# Side-chain replacements in a minibinder for an MnmC-like methyltransferase domain

The target is a bacterial MnmC-like methyltransferase domain-containing protein.

Target sequence: MKRELVKTADGSTTIYLPEWNEHYHSSHGALQEAQHVFIKHGLNPKSGDYLTIFEMGFGTGLNALLTYFASEKRNQYIHYIGLEAFPPSAEEIEGMNYTSFTRDEEAVEVFKKMHQVEWNVAREISEHFVLEKVGKQIQELEMGKETIDLCYYDAFGPRVQPELWTPEIFQKIYDWLSPGGVLVTYCAKGQVKRDLKSVGFEVTSLPGPPGKREMTKAVKKLF

Starting binder sequence: MKYNLPDDLSVVEKHELLEIFNNIEQFAEFIKEAEKLRKEGFEKIKNNATLDDKEKAYEFVEKFYQEAKDPYSESIKEYVEKAIKILEAR

Predicted structure:
């Protein structure tokens, strides 16, 4: 059974199966954005057999689900740390339409397991994927220096949550990233790029997902 | 799997050890890059016909190397101790 994650026109997310496509015409910006920003430009360039990934804004777990399948194809071991101060309810997760638009039992099972595991504890999703959901605000989170390889920065944008897009927050993530570590985000605002540079990142503007001109990649140099 | 891990580890314990070993390998690579920069710096000093105080320049390069290397050497020691504790606790 072929699996592709797709987006709907109403902005929701779903998992696409080719046989099912004939019954539902939809797409959603979240899937295409996640595949472009976080998988294509974040995960895929990393060649290591083991990666520690930190996500700012775990949300519904879409990026974790995409990472699960992409890393499985690449035989990578993943420790996925997803930070969320305000986790969605079980009802909100069911309302995402994941289970109503797909017949991919494996993807549905993985998604449900990701939301069923305990918070604040590392838990097995599969032999190759350990999920650690952290229920804290980033201001209160402490992690070891140089312990993560890749950051998915997927918080709401600076207009909605300006306190999450500051040099202080970026400095924490910079310190947690190993040398050569990477942060990727959909946000391309000039002030955000300047603030990332101010804490030491080498910042690159990359082509954006559909509907956006740019995205941002920030790299912690080796020295 | 690159490492030959004990059979009785949980998946989470396996990931803890893999993370530790991956970090040790990364830190060793950073030390190797610092050694490369040290060698390059020494060659530039050696080949600079107009530099008045080569001994002070060599000392600067050596200080940079030690400051780049020492944190990673200490981290390797700490990570080896973490791995030993995990293996002994089982």
């Amino acid at each position: 059974m072929k699996r592709e994650l797709v987006k709907t026109a109403d902005g929701s997310t779903t998992i696409y199966l080719p046989e099912w496509n004939e019954h539902y015409h939809s797409s959603h910006g979240a899937l295409q954005e996640a595949q472009h920003v976080f998988i294509k430009h974040g995960l895929n360039p990393k060649s290591g057999d083991y990666l520690t990934i930190f996500e700012m804004g775990f949300g519904t777990g879409l990026n974790a689900l995409l990472t699960y399948f992409a890393s499985e194809k690449r035989n990578q071991y993943i420790h996925y740390i997803g930070l969320e101060a305000f986790p969605p309810s079980a009802e909100e997760i069911e309302g995402m339409n994941y289970t109503s638009f797909t017949r991919d039992e494996e993807a549905v099972e993985v998604f449900k397991k990701m939301h069923q595991v305990e918070w604040n504890v590392a838990r097995e999703i599969s032999e190759h994927f350990v999920l650690e959901k952290v229920g804290k605000q980033i201001q209160e989170l402490e992690m070891g220096k140089e312990t993560i390889d890749l950051c998915y920065y997927d918080a709401f944008g600076p207009r909605v949550q300006p306190e999450l897009w500051t040099p202080e927050i970026f400095q924490k993530i910079y310190d947690w990233l190993s040398p050569g570590g990477v942060l990727v985000t959909y946000c391309a605002k000039g002030q955000v790029k300047r603030d990332l540079k101010s804490v030491g990142f080498e910042v690159t503007s990359l082509p954006g997902p559909p509907g956006k001109r740019e995205m941002t990649k920030a790299v912690k140099k080796l020295f | 799997m690159k490492y030959n891990l004990p059979d009785d580890l949980s998946v989470v314990e396996k990931h803890e050890l893999l993370e530790i070993f991956n970090n040790i390998e990364q830190f060793a690579e950073f030390i190797k890059e610092a050694e490369k920069l040290r060698k390059e710096g020494f060659e530039k000093i050696k080949n600079n016909a107009t530099l008045d105080d080569k001994e002070k320049a060599y000392e600067f390069v050596e200080k940079f190397y030690q400051e780049a290397k020492d944190p990673y050497s200490e981290s390797i020691k700490e990570y080896v101790e973490k791995a030993i504790k995990i293996l002994e606790a089982r």

All structures and binding outcomes here are computed predictions, and none has been measured.

## Candidate 1

Problem: Is isoleucine in place of Asn22, in the binder's first helix, a neutral change for binding?

Solution: No, it is predicted to be very detrimental, so the starting design remains the baseline. Asn22 rests against target Tyr50, whereas the variant cannot be placed reliably on the target. The site may prefer a polar side chain to a branched hydrocarbon.

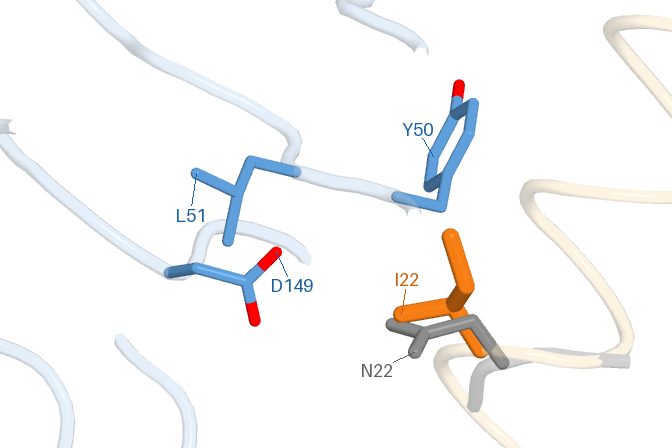
Isoleucine (orange) in place of Asn22 (gray), overlaid on the baseline pose, with target Tyr50, Leu51 and Asp149 (blue). In every panel, a dashed line is a polar contact in that particular model; some don't hold up in repeat predictions, and the text doesn't count them.

## Candidate 2

Problem: Does leucine in place of the binder's Val11 bring about stronger binding than the baseline's?

Solution: No, predicted binding weakens sharply, and valine stays. Early in the first helix, Val11 lies against target Glu124 and Glu127. No dependable binding arrangement emerges with leucine, perhaps because a larger side chain fits poorly here.

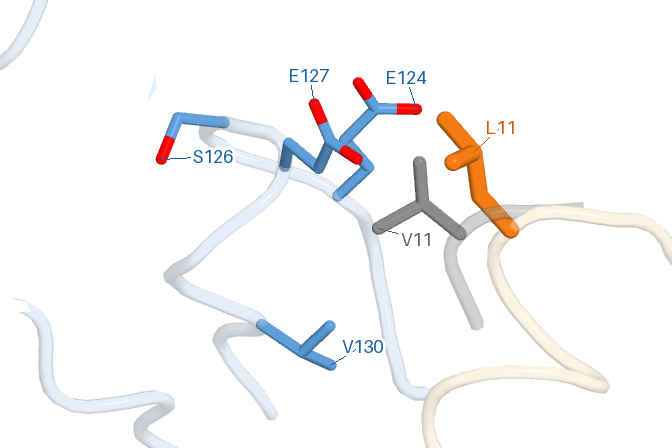
Leucine in place of Val11, overlaid on the baseline pose near target Glu124 and Glu127.

## Candidate 3

Problem: What is the expected affinity change with lysine in place of the binder's Ala34?

Solution: A large predicted decrease, so the baseline stands. Ala34, late in the first helix, touches target Phe223. The variant's placement is uncertain, but a long, charged side chain plausibly suits this close approach to an aromatic ring less than a methyl group does.

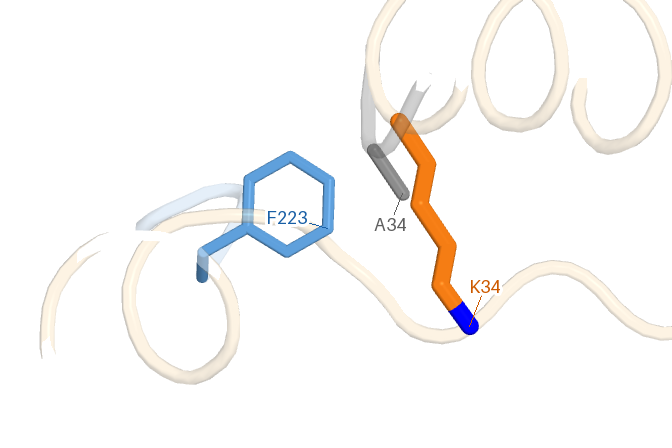
Lysine in place of Ala34, overlaid on the baseline pose beside target Phe223.

## Candidate 4

Problem: Is leucine in place of the binder's Gln26 an improvement or a regression?

Solution: A severe regression in modelled binding, and it is dropped. From the middle of the first helix, Gln26 hydrogen bonds to target Asp149. Leucine cannot donate that bond, which may be why no convincing complex is predicted.

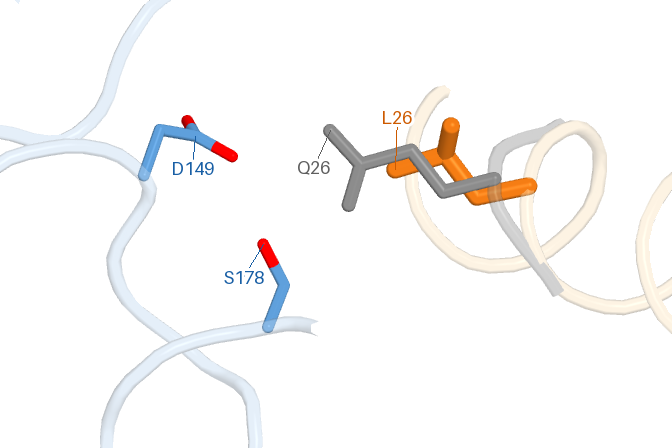
Leucine in place of Gln26, overlaid on the baseline pose near target Asp149 and Ser178.

## Candidate 5

Problem: How would lysine in place of the binder's Leu18 change the interaction?

Solution: It is predicted to weaken it greatly, so leucine stays. Leu18, on the first helix, nestles against target Tyr50 and Tyr77. The variant has no reliable placement; burying a charge against those rings would probably be costly.

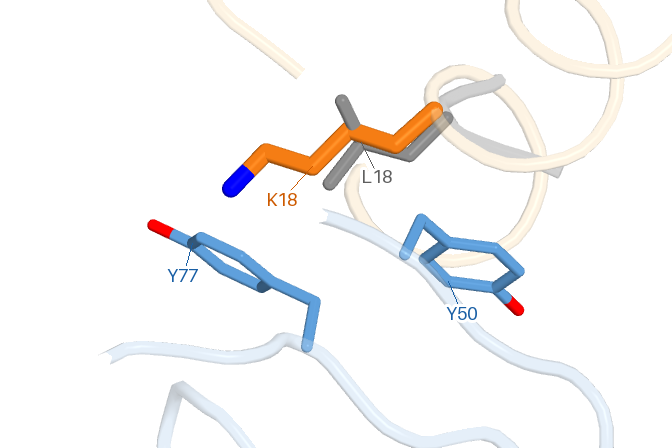
Lysine in place of Leu18, overlaid on the baseline pose beside target Tyr50 and Tyr77.

## Candidate 6

Problem: Can you tell whether valine in place of the binder's Leu18 improves affinity?

Solution: Predicted affinity drops steeply, and the baseline is unchanged. How this variant would sit is unclear. Valine is hydrophobic but shorter than leucine, which suggests that covering target Tyr50 and Tyr77 also requires reach and shape.

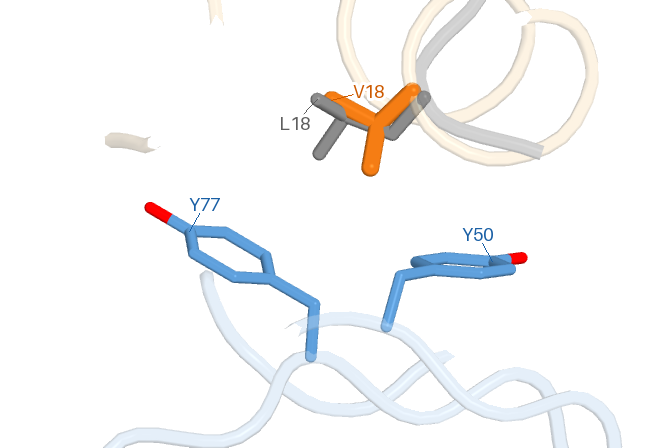
Valine in place of Leu18, overlaid on the baseline pose beside target Tyr50 and Tyr77.

## Candidate 7

Problem: Is tyrosine in place of the binder's His15 neutral as far as binding goes?

Solution: No, it is computed to be highly detrimental, and histidine stays. His15 projects from the first helix among target Tyr50, Tyr77, His128, Phe129 and Val130, hydrogen bonding to the backbone of Ile78 and Glu127. Tyrosine yields no trustworthy complex, probably because it is longer and lacks the ring nitrogens for those bonds.

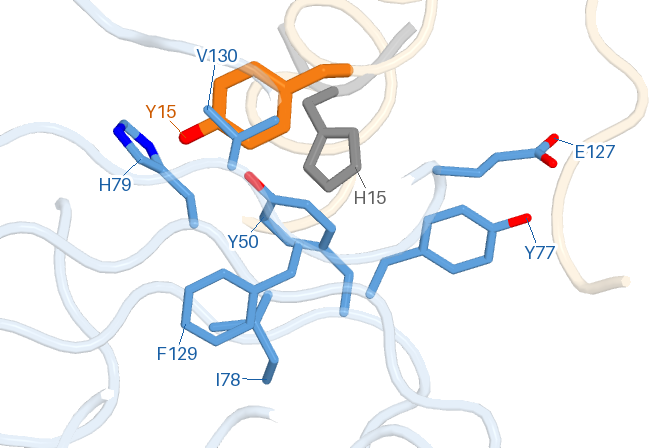
Tyrosine in place of His15, overlaid on the baseline pose among target Tyr50, Tyr77, Ile78 and Glu127.

## Candidate 8

Problem: Does tryptophan in place of the binder's His15 give stronger binding than the baseline's?

Solution: No, predicted binding is far weaker, and the replacement is discarded. The variant finds no dependable position. Tryptophan has a ring NH, but is likely too bulky to reproduce histidine's fit and its bonds to the target backbone.

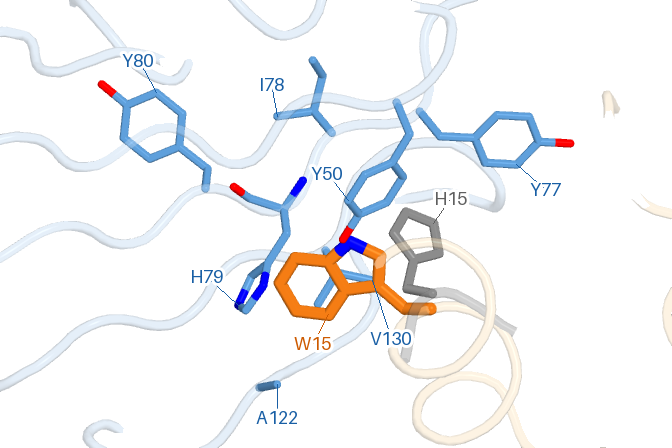
Tryptophan in place of His15, overlaid on the baseline pose among target Tyr50, Tyr77, Ile78 and Val130.

## Candidate 9

Problem: What affinity change is expected with lysine in place of Pro71, in the binder's second helix?

Solution: A predicted increase, and this becomes the baseline. Proline has no consistent contact with the target, while lysine forms a salt bridge with target Glu146. Binder Phe64 also comes to rest on target Phe223. The charge pair probably helps, and removing a proline may steady the helix too.

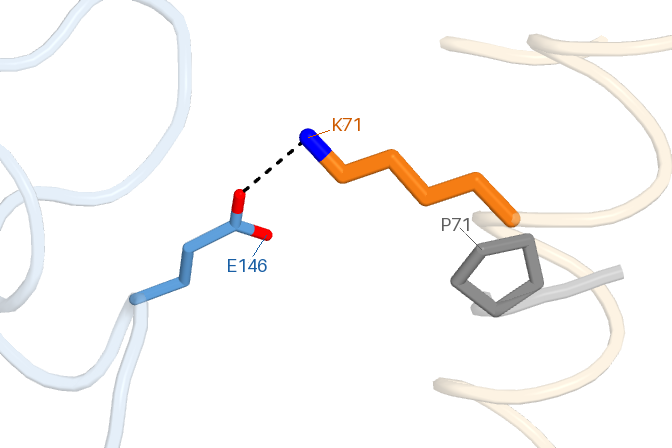
Lysine in place of Pro71, with target Glu146.

## Candidate 10

Problem: Is tyrosine in place of the binder's Glu33 an improvement or a regression?

Solution: Neither; predicted binding is about on par, and the baseline keeps glutamate. Either side chain leans from the first helix onto target Phe223, so an aromatic ring seems to add little here.

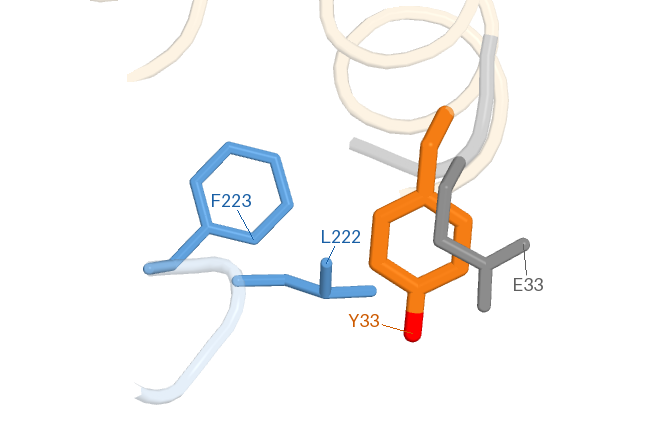
Tyrosine in place of Glu33, with target Leu222 and Phe223.

## Candidate 11

Problem: How would phenylalanine in place of the binder's Gln26 change the interaction?

Solution: It is expected to weaken it, so glutamine stays. In this baseline Gln26 only grazes target Asp149 and Ser178, while phenylalanine lies against target Pro179. Binder Tyr3 gains contact with target Tyr50, binder Asn22 bonds to that tyrosine's backbone, and binder Phe27 reaches Pro179. However, binder Ala34 leaves target Phe223. That loss, or a nonpolar ring near Asp149, may outweigh the gains.

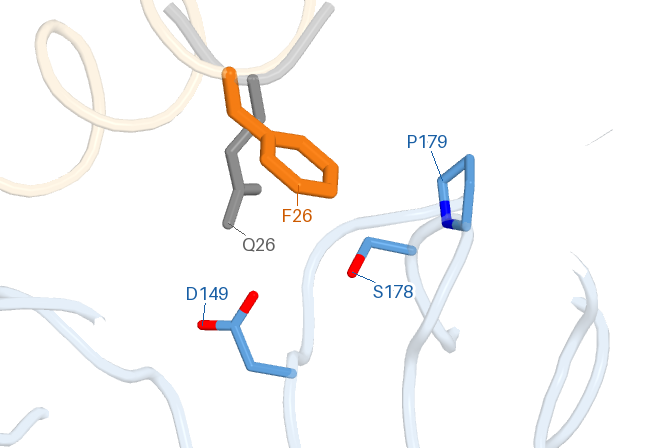
Phenylalanine in place of Gln26, with target Asp149, Ser178 and Pro179.

## Candidate 12

Problem: Can you say whether leucine in place of the binder's Asn22 improves affinity?

Solution: Computed affinity drops, and asparagine is retained. Both residues touch target Tyr50, so the contacts alone do not explain the result. Taken with isoleucine, it suggests a preference for a small polar amide.

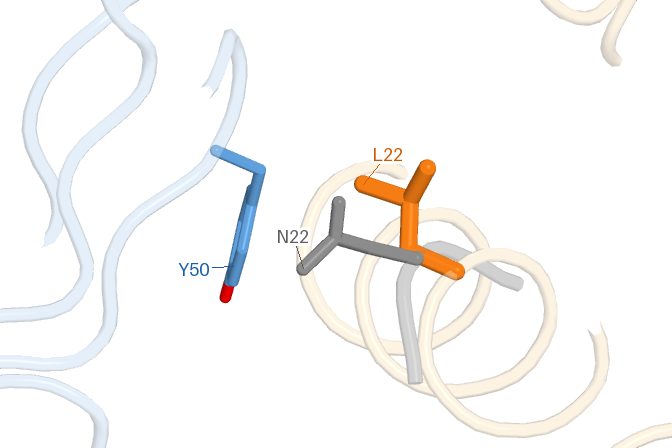
Leucine in place of Asn22, with target Tyr50.

## Candidate 13

Problem: Is arginine in place of Phe27, in the binder's first helix, a neutral change?

Solution: No, it is predicted to be highly beneficial, and it joins Lys71 in the baseline. Phenylalanine merely brushes target Glu146, whereas arginine hydrogen bonds to its backbone. Hydrogen bonds also appear from binder His15 to target Tyr50, binder Asn22 to the Tyr50 backbone, and binder Gln26 to target Asp149. A long, positive donor seems to suit this acidic loop and may seat the whole helix better.

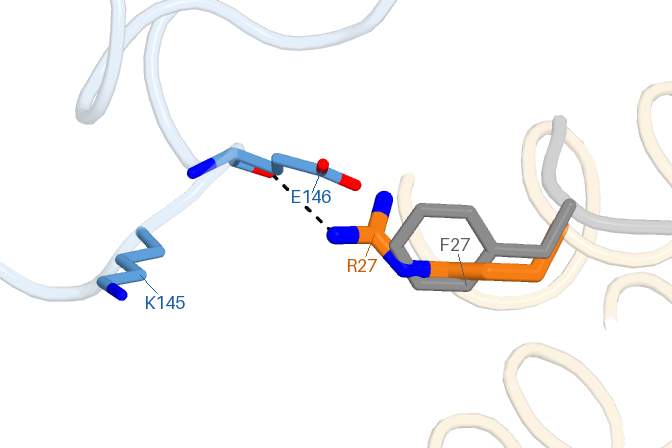
Arginine in place of Phe27, with target Lys145 and Glu146.

## Candidate 14

Problem: Does histidine in place of the binder's Val11 bring about stronger binding?

Solution: No, modelled binding weakens greatly, and the baseline holds. Histidine keeps valine's target partners and adds hydrogen bonds to Glu124 and the Glu127 backbone. Yet binder Val12 parts from target Arg123, and binder His15 loses packing and a hydrogen bond with target Tyr50. As with leucine, extra bulk may displace the helix.

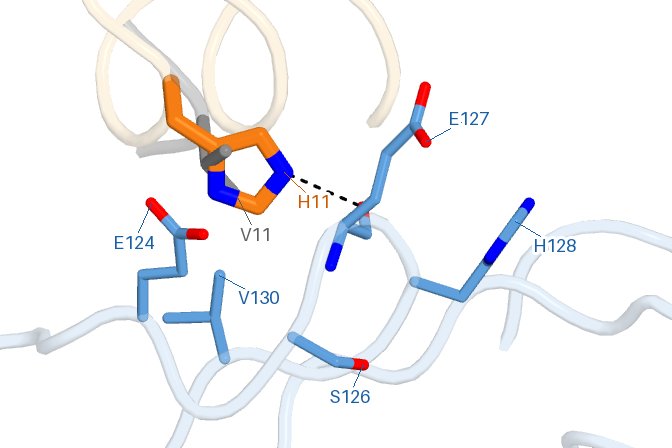
Histidine in place of Val11, with target Glu124, Ser126 and Glu127.

## Candidate 15

Problem: What is the expected affinity change with tyrosine in place of the binder's Gln26?

Solution: A large predicted decrease, so glutamine stays. The hydrogen bond to target Asp149 gives way to glancing contacts with target Gly48, Tyr50, Leu51 and Asp149, and binder His15 loses a hydrogen bond to Tyr50. A new salt bridge from binder Arg27 to target Glu146 does not compensate, nor does packing of binder Ala68 and Tyr72 against target Phe223 and Pro179, respectively. A slender, polar side chain appears to fit position 26 better.

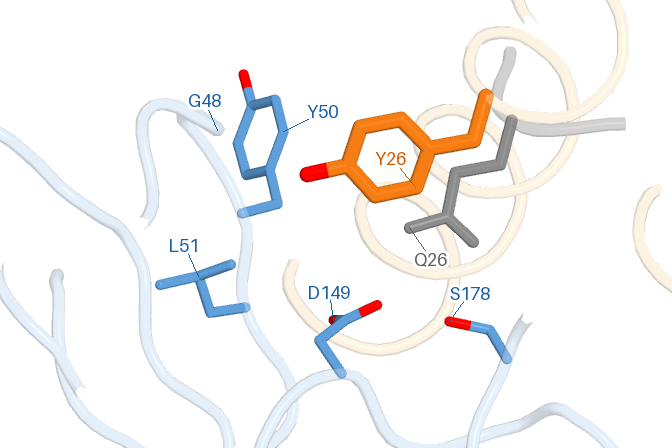
Tyrosine in place of Gln26, with target Gly48, Tyr50, Leu51 and Asp149.

## Candidate 16

Problem: Is leucine in place of Phe30, in the binder's first helix, an improvement or a regression?

Solution: An improvement in predicted binding, and it enters the baseline. Just before this replacement, Phe30 rests only on target Pro179; leucine also engages target Leu222 and Phe223. The smaller, more flexible side chain may settle into this hydrophobic patch better than a flat ring.

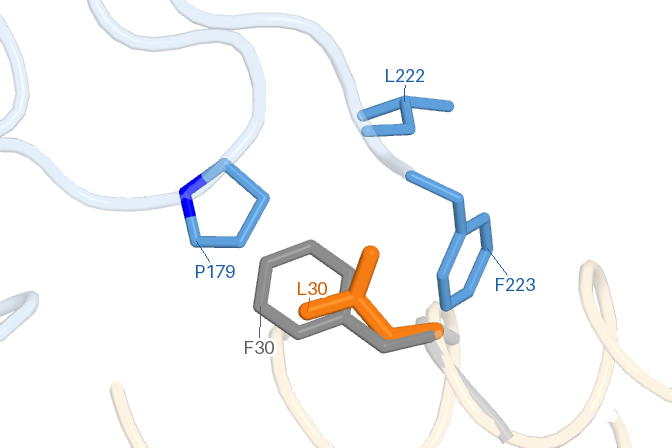
Leucine in place of Phe30, with target Pro179, Leu222 and Phe223.

## Candidate 17

Problem: How would isoleucine in place of the binder's Leu18 change the interaction?

Solution: It is predicted to weaken it, and leucine stays. Isoleucine still meets target Tyr50 and Tyr77, but binder Lys14 loses contact with Tyr77 and binder His15 loses its hydrogen bonds to Tyr50. Branching next to the backbone, which valine shares, may disturb the fit of neighboring residues.

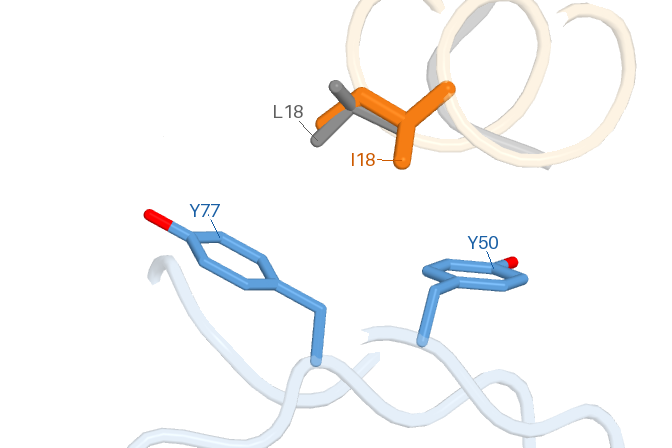
Isoleucine in place of Leu18, with target Tyr50 and Tyr77.

## What the target wants from a binder

The best design is candidate 16, which carries arginine in place of Phe27, leucine in place of Phe30 and lysine in place of Pro71. Its predicted binding is far better than the starting design's, and its interface is modelled with confidence.

Final sequence: MKYNLPDDLSVVEKHELLEIFNNIEQRAELIKEAEKLRKEGFEKIKNNATLDDKEKAYEFVEKFYQEAKDKYSESIKEYVEKAIKILEAR

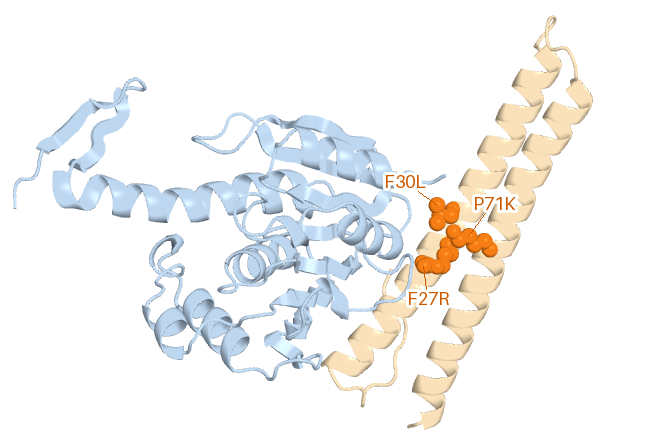
The final complex, with the target pale blue, the binder pale orange and side chains that differ from the start as orange spheres.

At the target's strands, the predictions favor His15 for its snug fit and backbone hydrogen bonds, Leu18 against target Tyr50 and Tyr77, a small valine at position 11 and a polar asparagine at 22. Binder Lys14 pairs with target Glu127, and binder Glu19 bonds to target Thr52 and His79, though neither position is varied here.

At the acidic loop, they favor Gln26 facing target Asp149, and long, positive side chains at positions 27 and 71 reaching target Glu146. Around target Pro179, Leu222 and Phe223, they favor leucine at 30 and a small alanine at 34, alongside binder Leu37 and Phe64. Position 33 accepts glutamate or tyrosine.

The predictions argue against extra bulk at binder positions 11 and 15, lysine at 18 or 34, branching next to the backbone at 18, hydrocarbon side chains at 22, and leucine or aromatic rings at 26. They favor new contacts that leave the fit around His15 and target Tyr50 intact.